The surface to be covered lies on an MGMT family protein from Vibrio. It consists mostly of a helical face that runs from charged side chains at one end to aromatic and small nonpolar ones at the other, bordered by another short helical segment and by loops. An 87-residue minibinder rests its second and third helices against this face. Every structure and outcome described here is a computed prediction, and none comes from an experiment.

Target sequence: MQSTTKALLKQKFLESVFTVVYAIPSGKVSTYGDVARIAGYPGYARHVGKALSGLPTDSKLPWFRVINSQGKISLQGSDYQRQYQELINDGIAVSSSGKVSLRQYRWEP

Starting binder sequence: MKLTKKEKIEKEKKELIKKLEKYEKKVKAGKISEKSAHSIKEGLLEDKAKFIRKIGLKNLTAEEKKEAFEFIFEVMSRLKKLIKKNQ

In silico complex, binder last:
Amino acid sequence: MQSTTKALLKQKFLESVFTVVYAIPSGKVSTYGDVARIAGYPGYARHVGKALSGLPTDSKLPWFRVINSQGKISLQGSDYQRQYQELINDGIAVSSSGKVSLRQYRWEP
Amino acid sequence: MKLTKKEKIEKEKKELIKKLEKYEKKVKAGKISEKSAHSIKEGLLEDKAKFIRKIGLKNLTAEEKKEAFEFIFEVMSRLKKLIKKNQ
Repeated sequence: MQSTTKALLKQKFLESVFTVVYAIPSGKVSTYGDVARIAGYPGYARHVGKALSGLPTDSKLPWFRVINSQGKISLQGSDYQRQYQELINDGIAVSSSGKVSLRQYRWEP
Repeated sequence: MKLTKKEKIEKEKKELIKKLEKYEKKVKAGKISEKSAHSIKEGLLEDKAKFIRKIGLKNLTAEEKKEAFEFIFEVMSRLKKLIKKNQ
């Protein structure tokens, strides 16, 4: 027996999150908590991270514009380097420690 | 802002429906490939994102935001159902 109601709620969450991430303008960032809150799911920052980690490699969604609440890239290894480069290409300054100025770059919709 | 904002949201909803209808015409025109279906869905995702930017979430109540997200969910659901029927 299939849990259709649970599947529908997950689909609504994912589509809302993806829409919000796609709406982040070039040159701006959001935190995982910001995305969750804007999408209507306050407190779901971890679930946003999970949703973004599951994107196909050919996705056009600007996942790289989402950073942690400390303003840092929290990914490791090659994923860190990919996000770092994408942020730089997007015109966003990133420190050698992976820090982005939320004061300067945080999207405030 | 209440009545003006409400009128702007209704205008933007109508514009998004027009975009959806154009995508639906493409889907109805014949069998579509997985690549074409993906491209059409990505296009609507971008249009949904533009809708969110244009209505301006900053001045909406929690209920108004919920209604906006329900609307864009239904827009995408309608397209996905049609794509499924035509694959």

Each variant is compared with the parent sequence, meaning the best design up to that point. Substitutions are always in the binder.

## Variant 1: E46S, R53E, K80E

On helix 2, E46 lies against target Y22, and R53 hydrogen-bonds to the backbone of target Y22 and A23. On helix 3, K80 forms a salt bridge with target E15. If E46S, R53E and K80E are made together, the parent sequence is predicted to be much the better binder. The variant cannot be placed reliably on the target. Glutamate cannot donate hydrogen bonds as arginine does, and at position 80 it would face a like charge, but the individual effects cannot be separated.

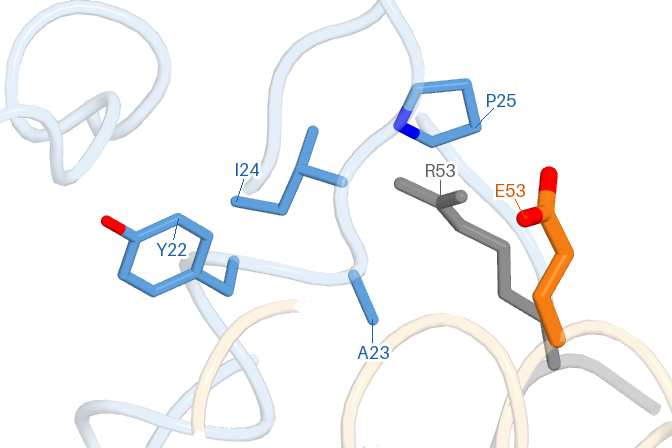
R53E is shown with the old side chain in gray, the new one in orange, and target Y22, A23, I24 and P25 in blue. In every panel, a dashed line is a polar contact in that particular model; the text follows the consensus of the predictions, so the two can differ.

## Variant 2: L45I, K48E, F69I

Binder L45 touches target F18, T19 and Y22, while K48 pairs with target E15 and hydrogen-bonds to T19. From helix 3, F69 covers target S16, V20 and A39. The predicted effect of L45I, K48E and F69I is to reduce binding greatly. No dependable complex emerges. Repulsion between E48 and target E15 is plausible, as is a poor fit of the β-branched isoleucines.

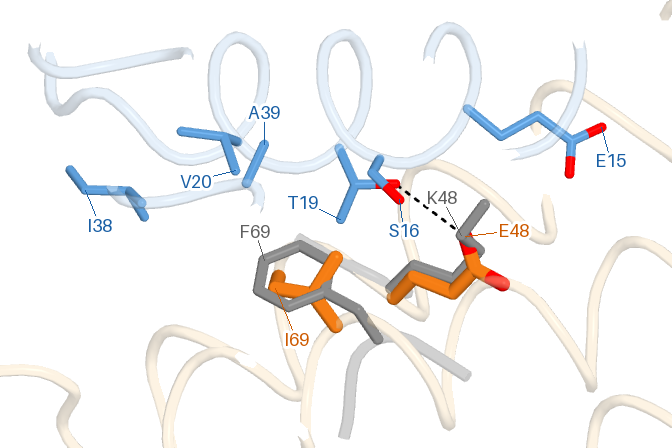
F69I and K48E are shown with target E15, S16, T19, V20 and A39.

## Variant 3: F69R

F69R puts a long, charged side chain in place of the ring that covers target S16, V20 and A39. For this binder, the substitution is expected to hinder binding severely. R69 hydrogen-bonds to the backbone of target I38 and touches A39 and G40, but leaves S16 and V20. The salt bridges from K48 to target E15 and from E70 to target K12 also disappear, along with the contact of I72 with target T19. A new hydrogen bond apparently cannot repay the uncovering of a largely nonpolar patch.

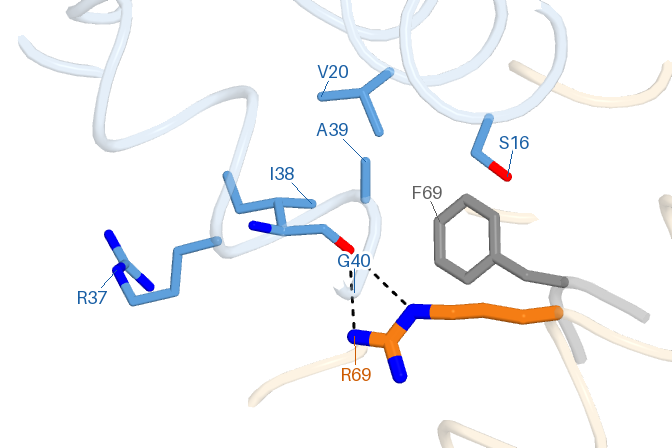
F69R is shown with target S16, V20, I38, A39 and G40.

## Variant 4: A49D, R53M, E70R

A49 sits against target Y22 and A23, R53 bonds to their backbone, and E70 pairs with target K12. With A49D, R53M and E70R, the binder is predicted to hold the target far less tightly. Its position becomes uncertain, and any of the substitutions could be responsible. Aspartate brings charge into a close nonpolar contact, methionine lacks arginine's hydrogen-bond donors, and R70 would face a lysine.

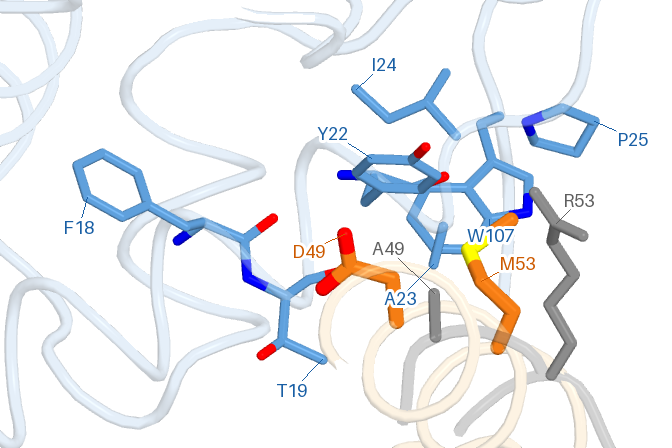
R53M and A49D, overlaid on the parent's pose, are shown with target F18, T19, Y22 and A23.

## Variant 5: K48A

K48A removes the helix 2 lysine that forms a salt bridge with target E15 and both touches and hydrogen-bonds to T19. The net result is improved predicted binding, and the variant becomes the parent sequence. A48 only grazes target T19, which gains contact with binder F69 and loses its packing with L45 and I72. These contacts do not clearly explain the gain. Perhaps the lysine's polar interactions do not cover the cost of ordering and partly desolvating it, while alanine favors the helix and takes little room.

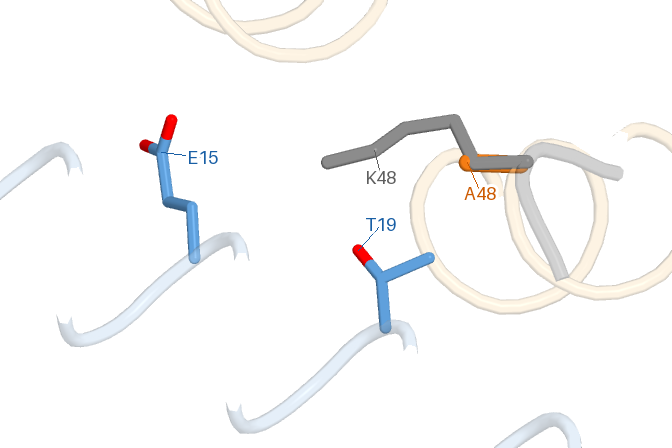
K48A is shown with target E15 and T19.

## Variant 6: H38F, A48L, K58F

H38 on helix 2 brushes target P56 and D58, A48 grazes target T19, and K58, in the loop after helix 2, rests on target P109. The variant carrying H38F, A48L and K58F is predicted to associate far less readily than the parent sequence. It has no well-defined bound arrangement. Leucine may crowd the space near target T19, or phenylalanine may suit the loop poorly, but no single substitution can be blamed.

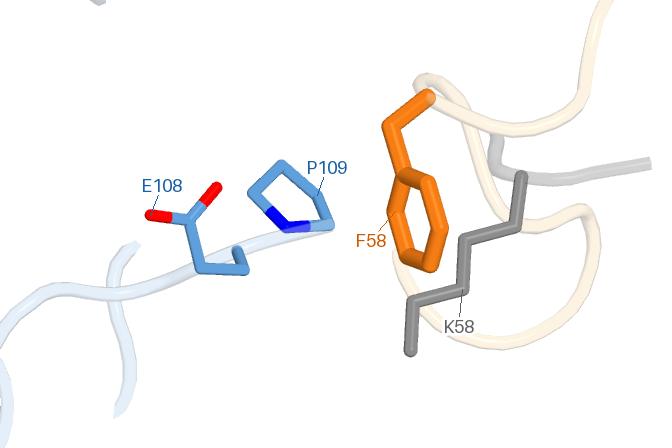
K58F is shown with target E108 and P109.

## Variant 7: K58N

K58N shortens and neutralizes the loop side chain that rests on target P109. If it is made, the parent sequence is expected to remain the better binder. N58 still touches P109, so the contacts do not account for the difference. The lysine's reach and positive charge may be useful near target E108 and the end of the target chain.

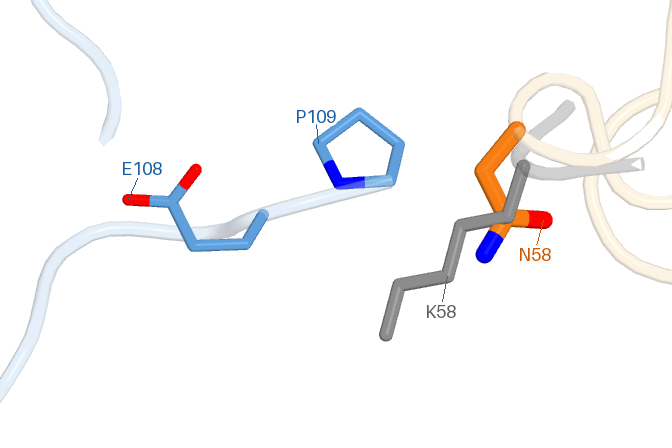
K58N is shown with target E108 and P109.

## Variant 8: M76V

M76V alters a helix 3 residue that lies against target E15. Its computed effect is to reduce binding. V76 keeps that contact, leaving the cause open. Valine is shorter than methionine and less favorable in a helix, and either property could matter.

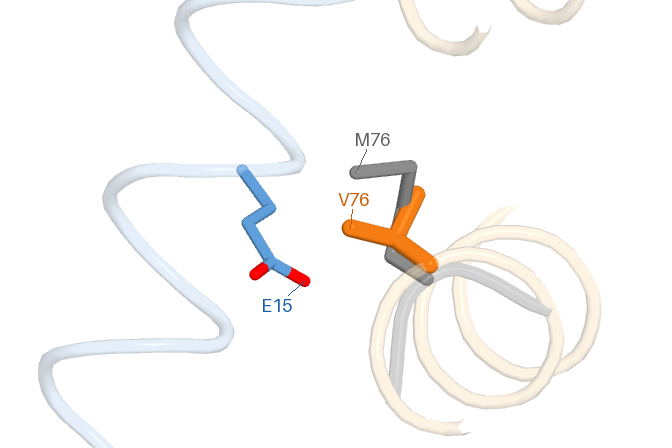
M76V is shown with target E15.

## Variant 9: E46F, K58L, K80S

E46 touches target Y22, K58 touches target P109, and K80 pairs with target E15. For this binder, E46F, K58L and K80S together are predicted to hinder binding greatly. No trustworthy placement results. Serine cannot keep the salt bridge, and the other substitutions trade charged groups for hydrophobic ones, so several causes are possible.

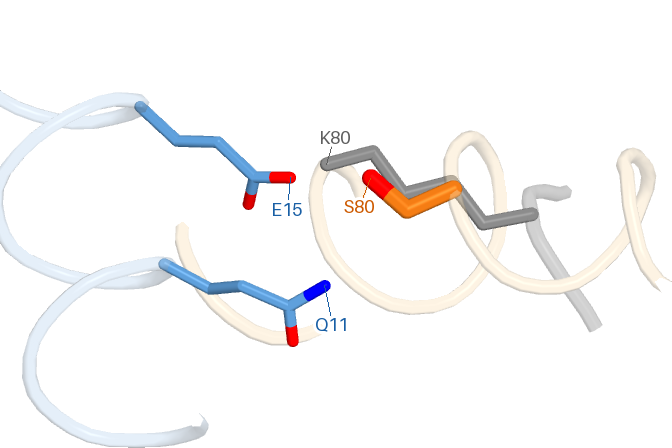
K80S, overlaid on the parent's pose, is shown with target Q11 and E15.

## Variant 10: L45K

L45K introduces a charge where leucine meets the rings of target F18 and Y22. With it, the modelled binder appears to bind far less tightly. K45 keeps contact with Y22 but loses F18, and binder E42 loses its hydrogen bond to target S59. The aromatic patch probably needs a nonpolar partner, since an ammonium group is costly to withdraw from water.

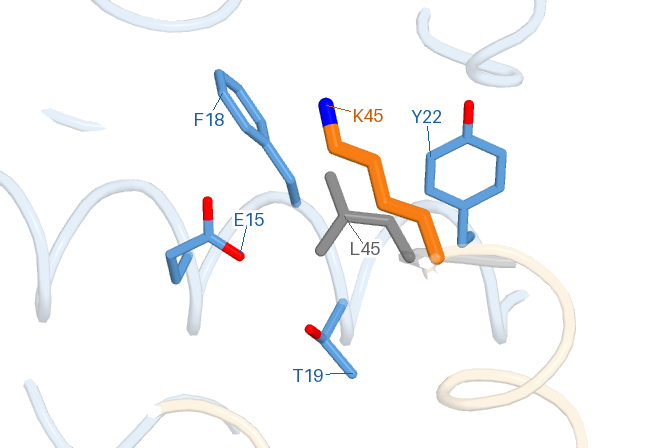
L45K is shown with target E15, F18, T19 and Y22.

## Variant 11: E42Q, E70Y, I72Y

E42 on helix 2 hydrogen-bonds to target Y22 and S59. On helix 3, E70 pairs with target K12, and I72 lies just within reach of target T19. Taken together, E42Q, E70Y and I72Y give much poorer predicted binding. The interface is left unresolved. Glutamine is a weaker hydrogen-bond acceptor than glutamate, Y70 cannot form a salt bridge, and Y72 adds bulk, any of which might contribute.

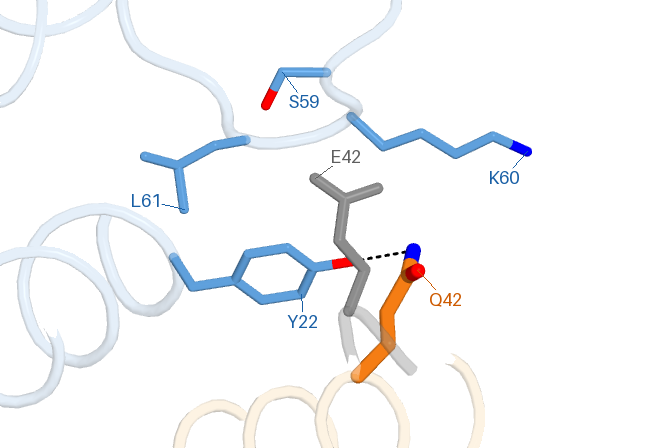
E42Q is shown with target Y22, S59, K60 and L61.

## Variant 12: E42D, A49Q, F73I

E42 bonds to target Y22 and S59, A49 fits against target Y22 and A23, and F73 on helix 3 leans on target Q11 and K12. The E42D, A49Q and F73I variant is expected to associate much less readily than the parent sequence. Without a credible bound structure, the reasons are conjecture. Aspartate may fall short of its partners, glutamine may not fit where alanine does, and isoleucine offers less surface than a ring.

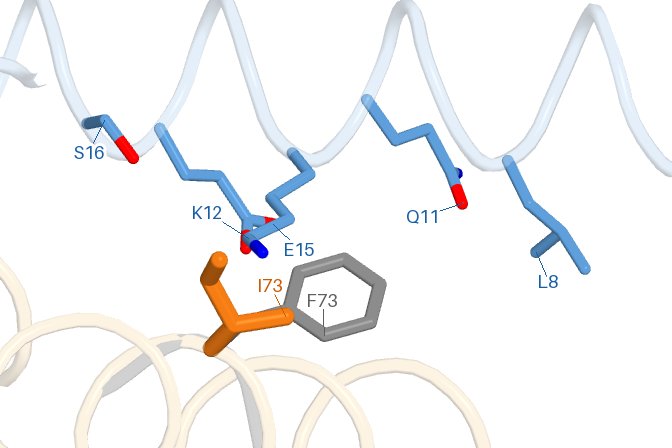
F73I, overlaid on the parent's pose, is shown with target L8, Q11, K12, E15 and S16.

## Variant 13: E42Y, E46L, R53Q

These helix 2 positions surround target Y22: E42 hydrogen-bonds to it and to S59, E46 lies against it, and R53 bonds to its backbone and that of A23. If E42Y, E46L and R53Q are introduced, the parent sequence is predicted to be the better binder by a wide margin. The variant finds no convincing seat on the target. Disruption of the polar network around Y22 is a likely cause, though each substitution's share is unknown.

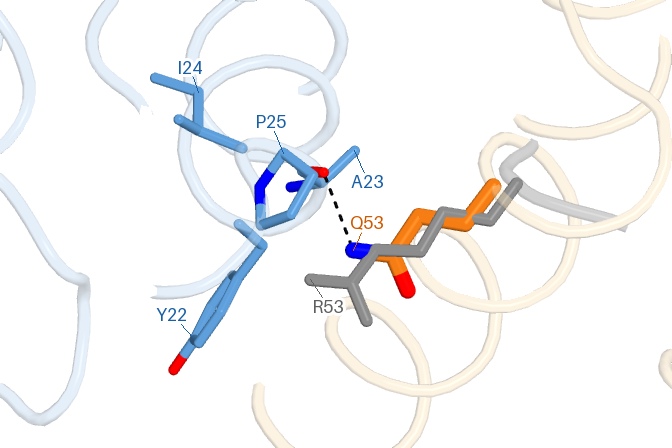
R53Q is shown with target Y22, A23, I24 and P25.

## Variant 14: V27A, H38F, F73H

V27 on helix 1 has no consistent contact with the target, H38 brushes target P56 and D58, and F73 leans on target Q11 and K12. The predicted effect of V27A, H38F and F73H is to improve binding, and all three join K48A in the parent sequence.

F38 now lies against target P56 and S59. H73 touches target K12 and S16 and hydrogen-bonds to E15 and S16. Further packing appears between E42 and target S59, L45 and target E15, and A49 and target T19. Histidine may suit its polar surroundings by adding hydrogen bonds while keeping a flat ring, and phenylalanine is a good partner for proline. Credit cannot be assigned, however, and V27A may act indirectly. H38F is also present in variant 6, which shows how little a combined result says about one member.

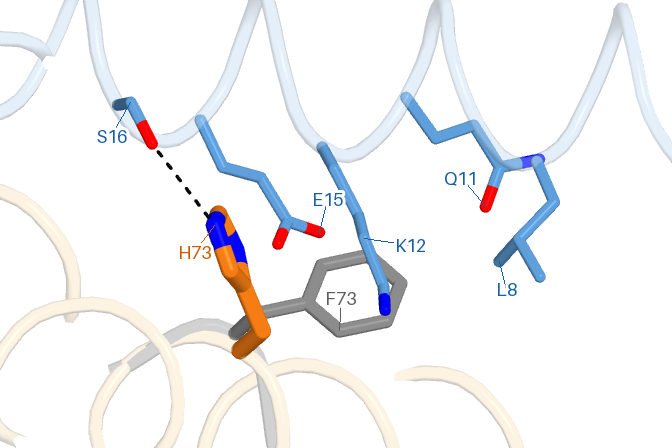
F73H is shown with target L8, Q11, K12, E15 and S16.

## Variant 15: E42H, A49I, F69W

E42 now hydrogen-bonds to target Y22, S59 and the backbone of K60. A49 fits against target T19, Y22 and A23, and F69 covers target S16, V20 and A39. For this binder, the combination of E42H, A49I and F69W is computed to hinder binding severely. No reliable binding geometry is found. All three replacements are bulkier and may hold the surfaces apart, and histidine is unlikely to reproduce the carboxylate's bonds.

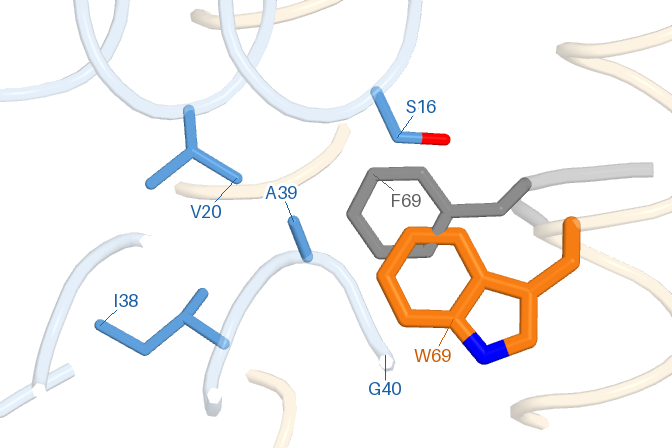
F69W, overlaid on the parent's pose, is shown with target S16, V20, I38, A39 and G40.

## Variant 16: G56R

G56R adds a side chain at a loop position that makes no lasting target contact. With it, the modelled binder appears to bind about as tightly, and the parent sequence is retained. R56 does not engage the target either. F38 loses contact with target S59, and K80 touches target Q11 in place of hydrogen-bonding to it, shifts that seem to matter little.

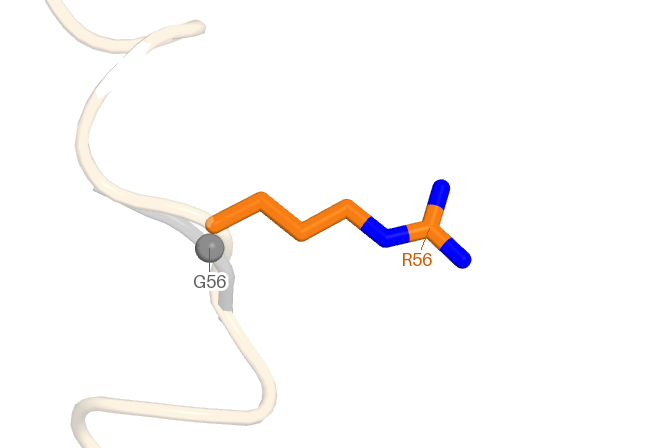
G56R is shown with no target residue close enough to draw.

## Variant 17: E63K

E63K reverses a charge on helix 3, at a position with no persistent target contact. On balance, predicted binding is essentially unaffected, and the substitution is not kept. K63 also stays clear of the target, which probably explains the tolerance.

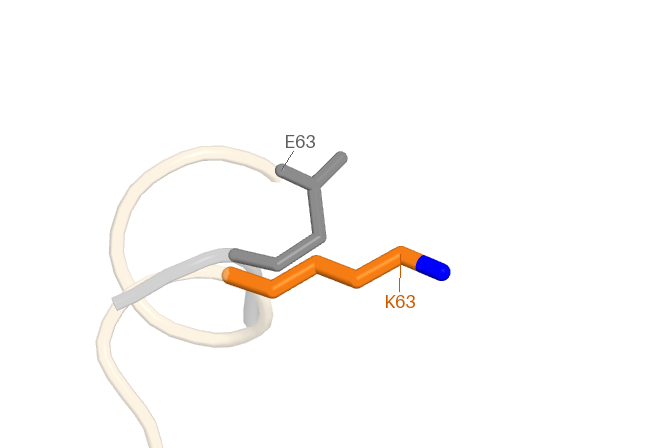
E63K is shown with no target residue near enough to appear.

## The resulting design

The best design is variant 14, which carries V27A, H38F, K48A and F73H. It is predicted to bind far better than the starting sequence, and its interface is modelled with confidence.

Final binder sequence: MKLTKKEKIEKEKKELIKKLEKYEKKAKAGKISEKSAFSIKEGLLEDAAKFIRKIGLKNLTAEEKKEAFEFIHEVMSRLKKLIKKNQ

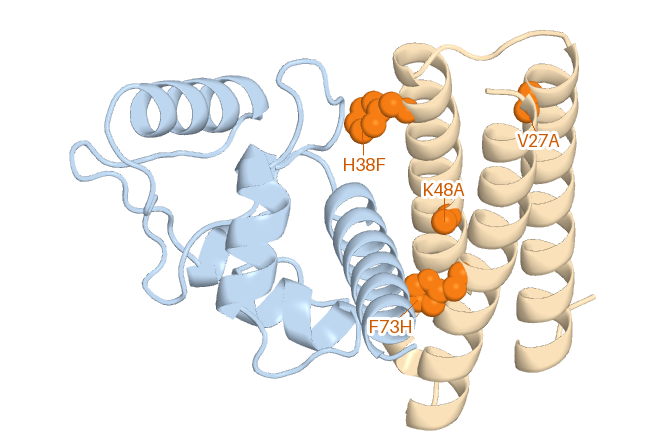
The whole complex is shown with the target in pale blue, the binder in pale orange, and the V27A, H38F, K48A and F73H side chains as orange spheres.

## What this surface asks of a binder

The predictions favor a nonpolar center, with binder L45 against target F18 and Y22, F69 over target V20 and A39, and a small A49 beside target Y22 and A23. At position 48, they prefer alanine to lysine despite the lost salt bridge.

Around this center they favor matched polar groups. Binder E42 bonds to target Y22, S59 and K60, R53 reaches the backbone of target A23, and E70 and K80 pair with target K12 and E15, respectively. The favored design also sets an aromatic F38 against target P56 and a hydrogen-bonding H73 beside target E15 and S16. These preferences, like that for A49, rest on modelled contacts and combined substitutions.

Single substitutions give the firmest guidance on what to avoid. Positive charge at position 45 or 69 carries a large predicted cost, and shortening K58 to asparagine or M76 to valine carries a smaller one. Added positive charge at positions 56 and 63, which do not engage the target, is predicted to make little difference.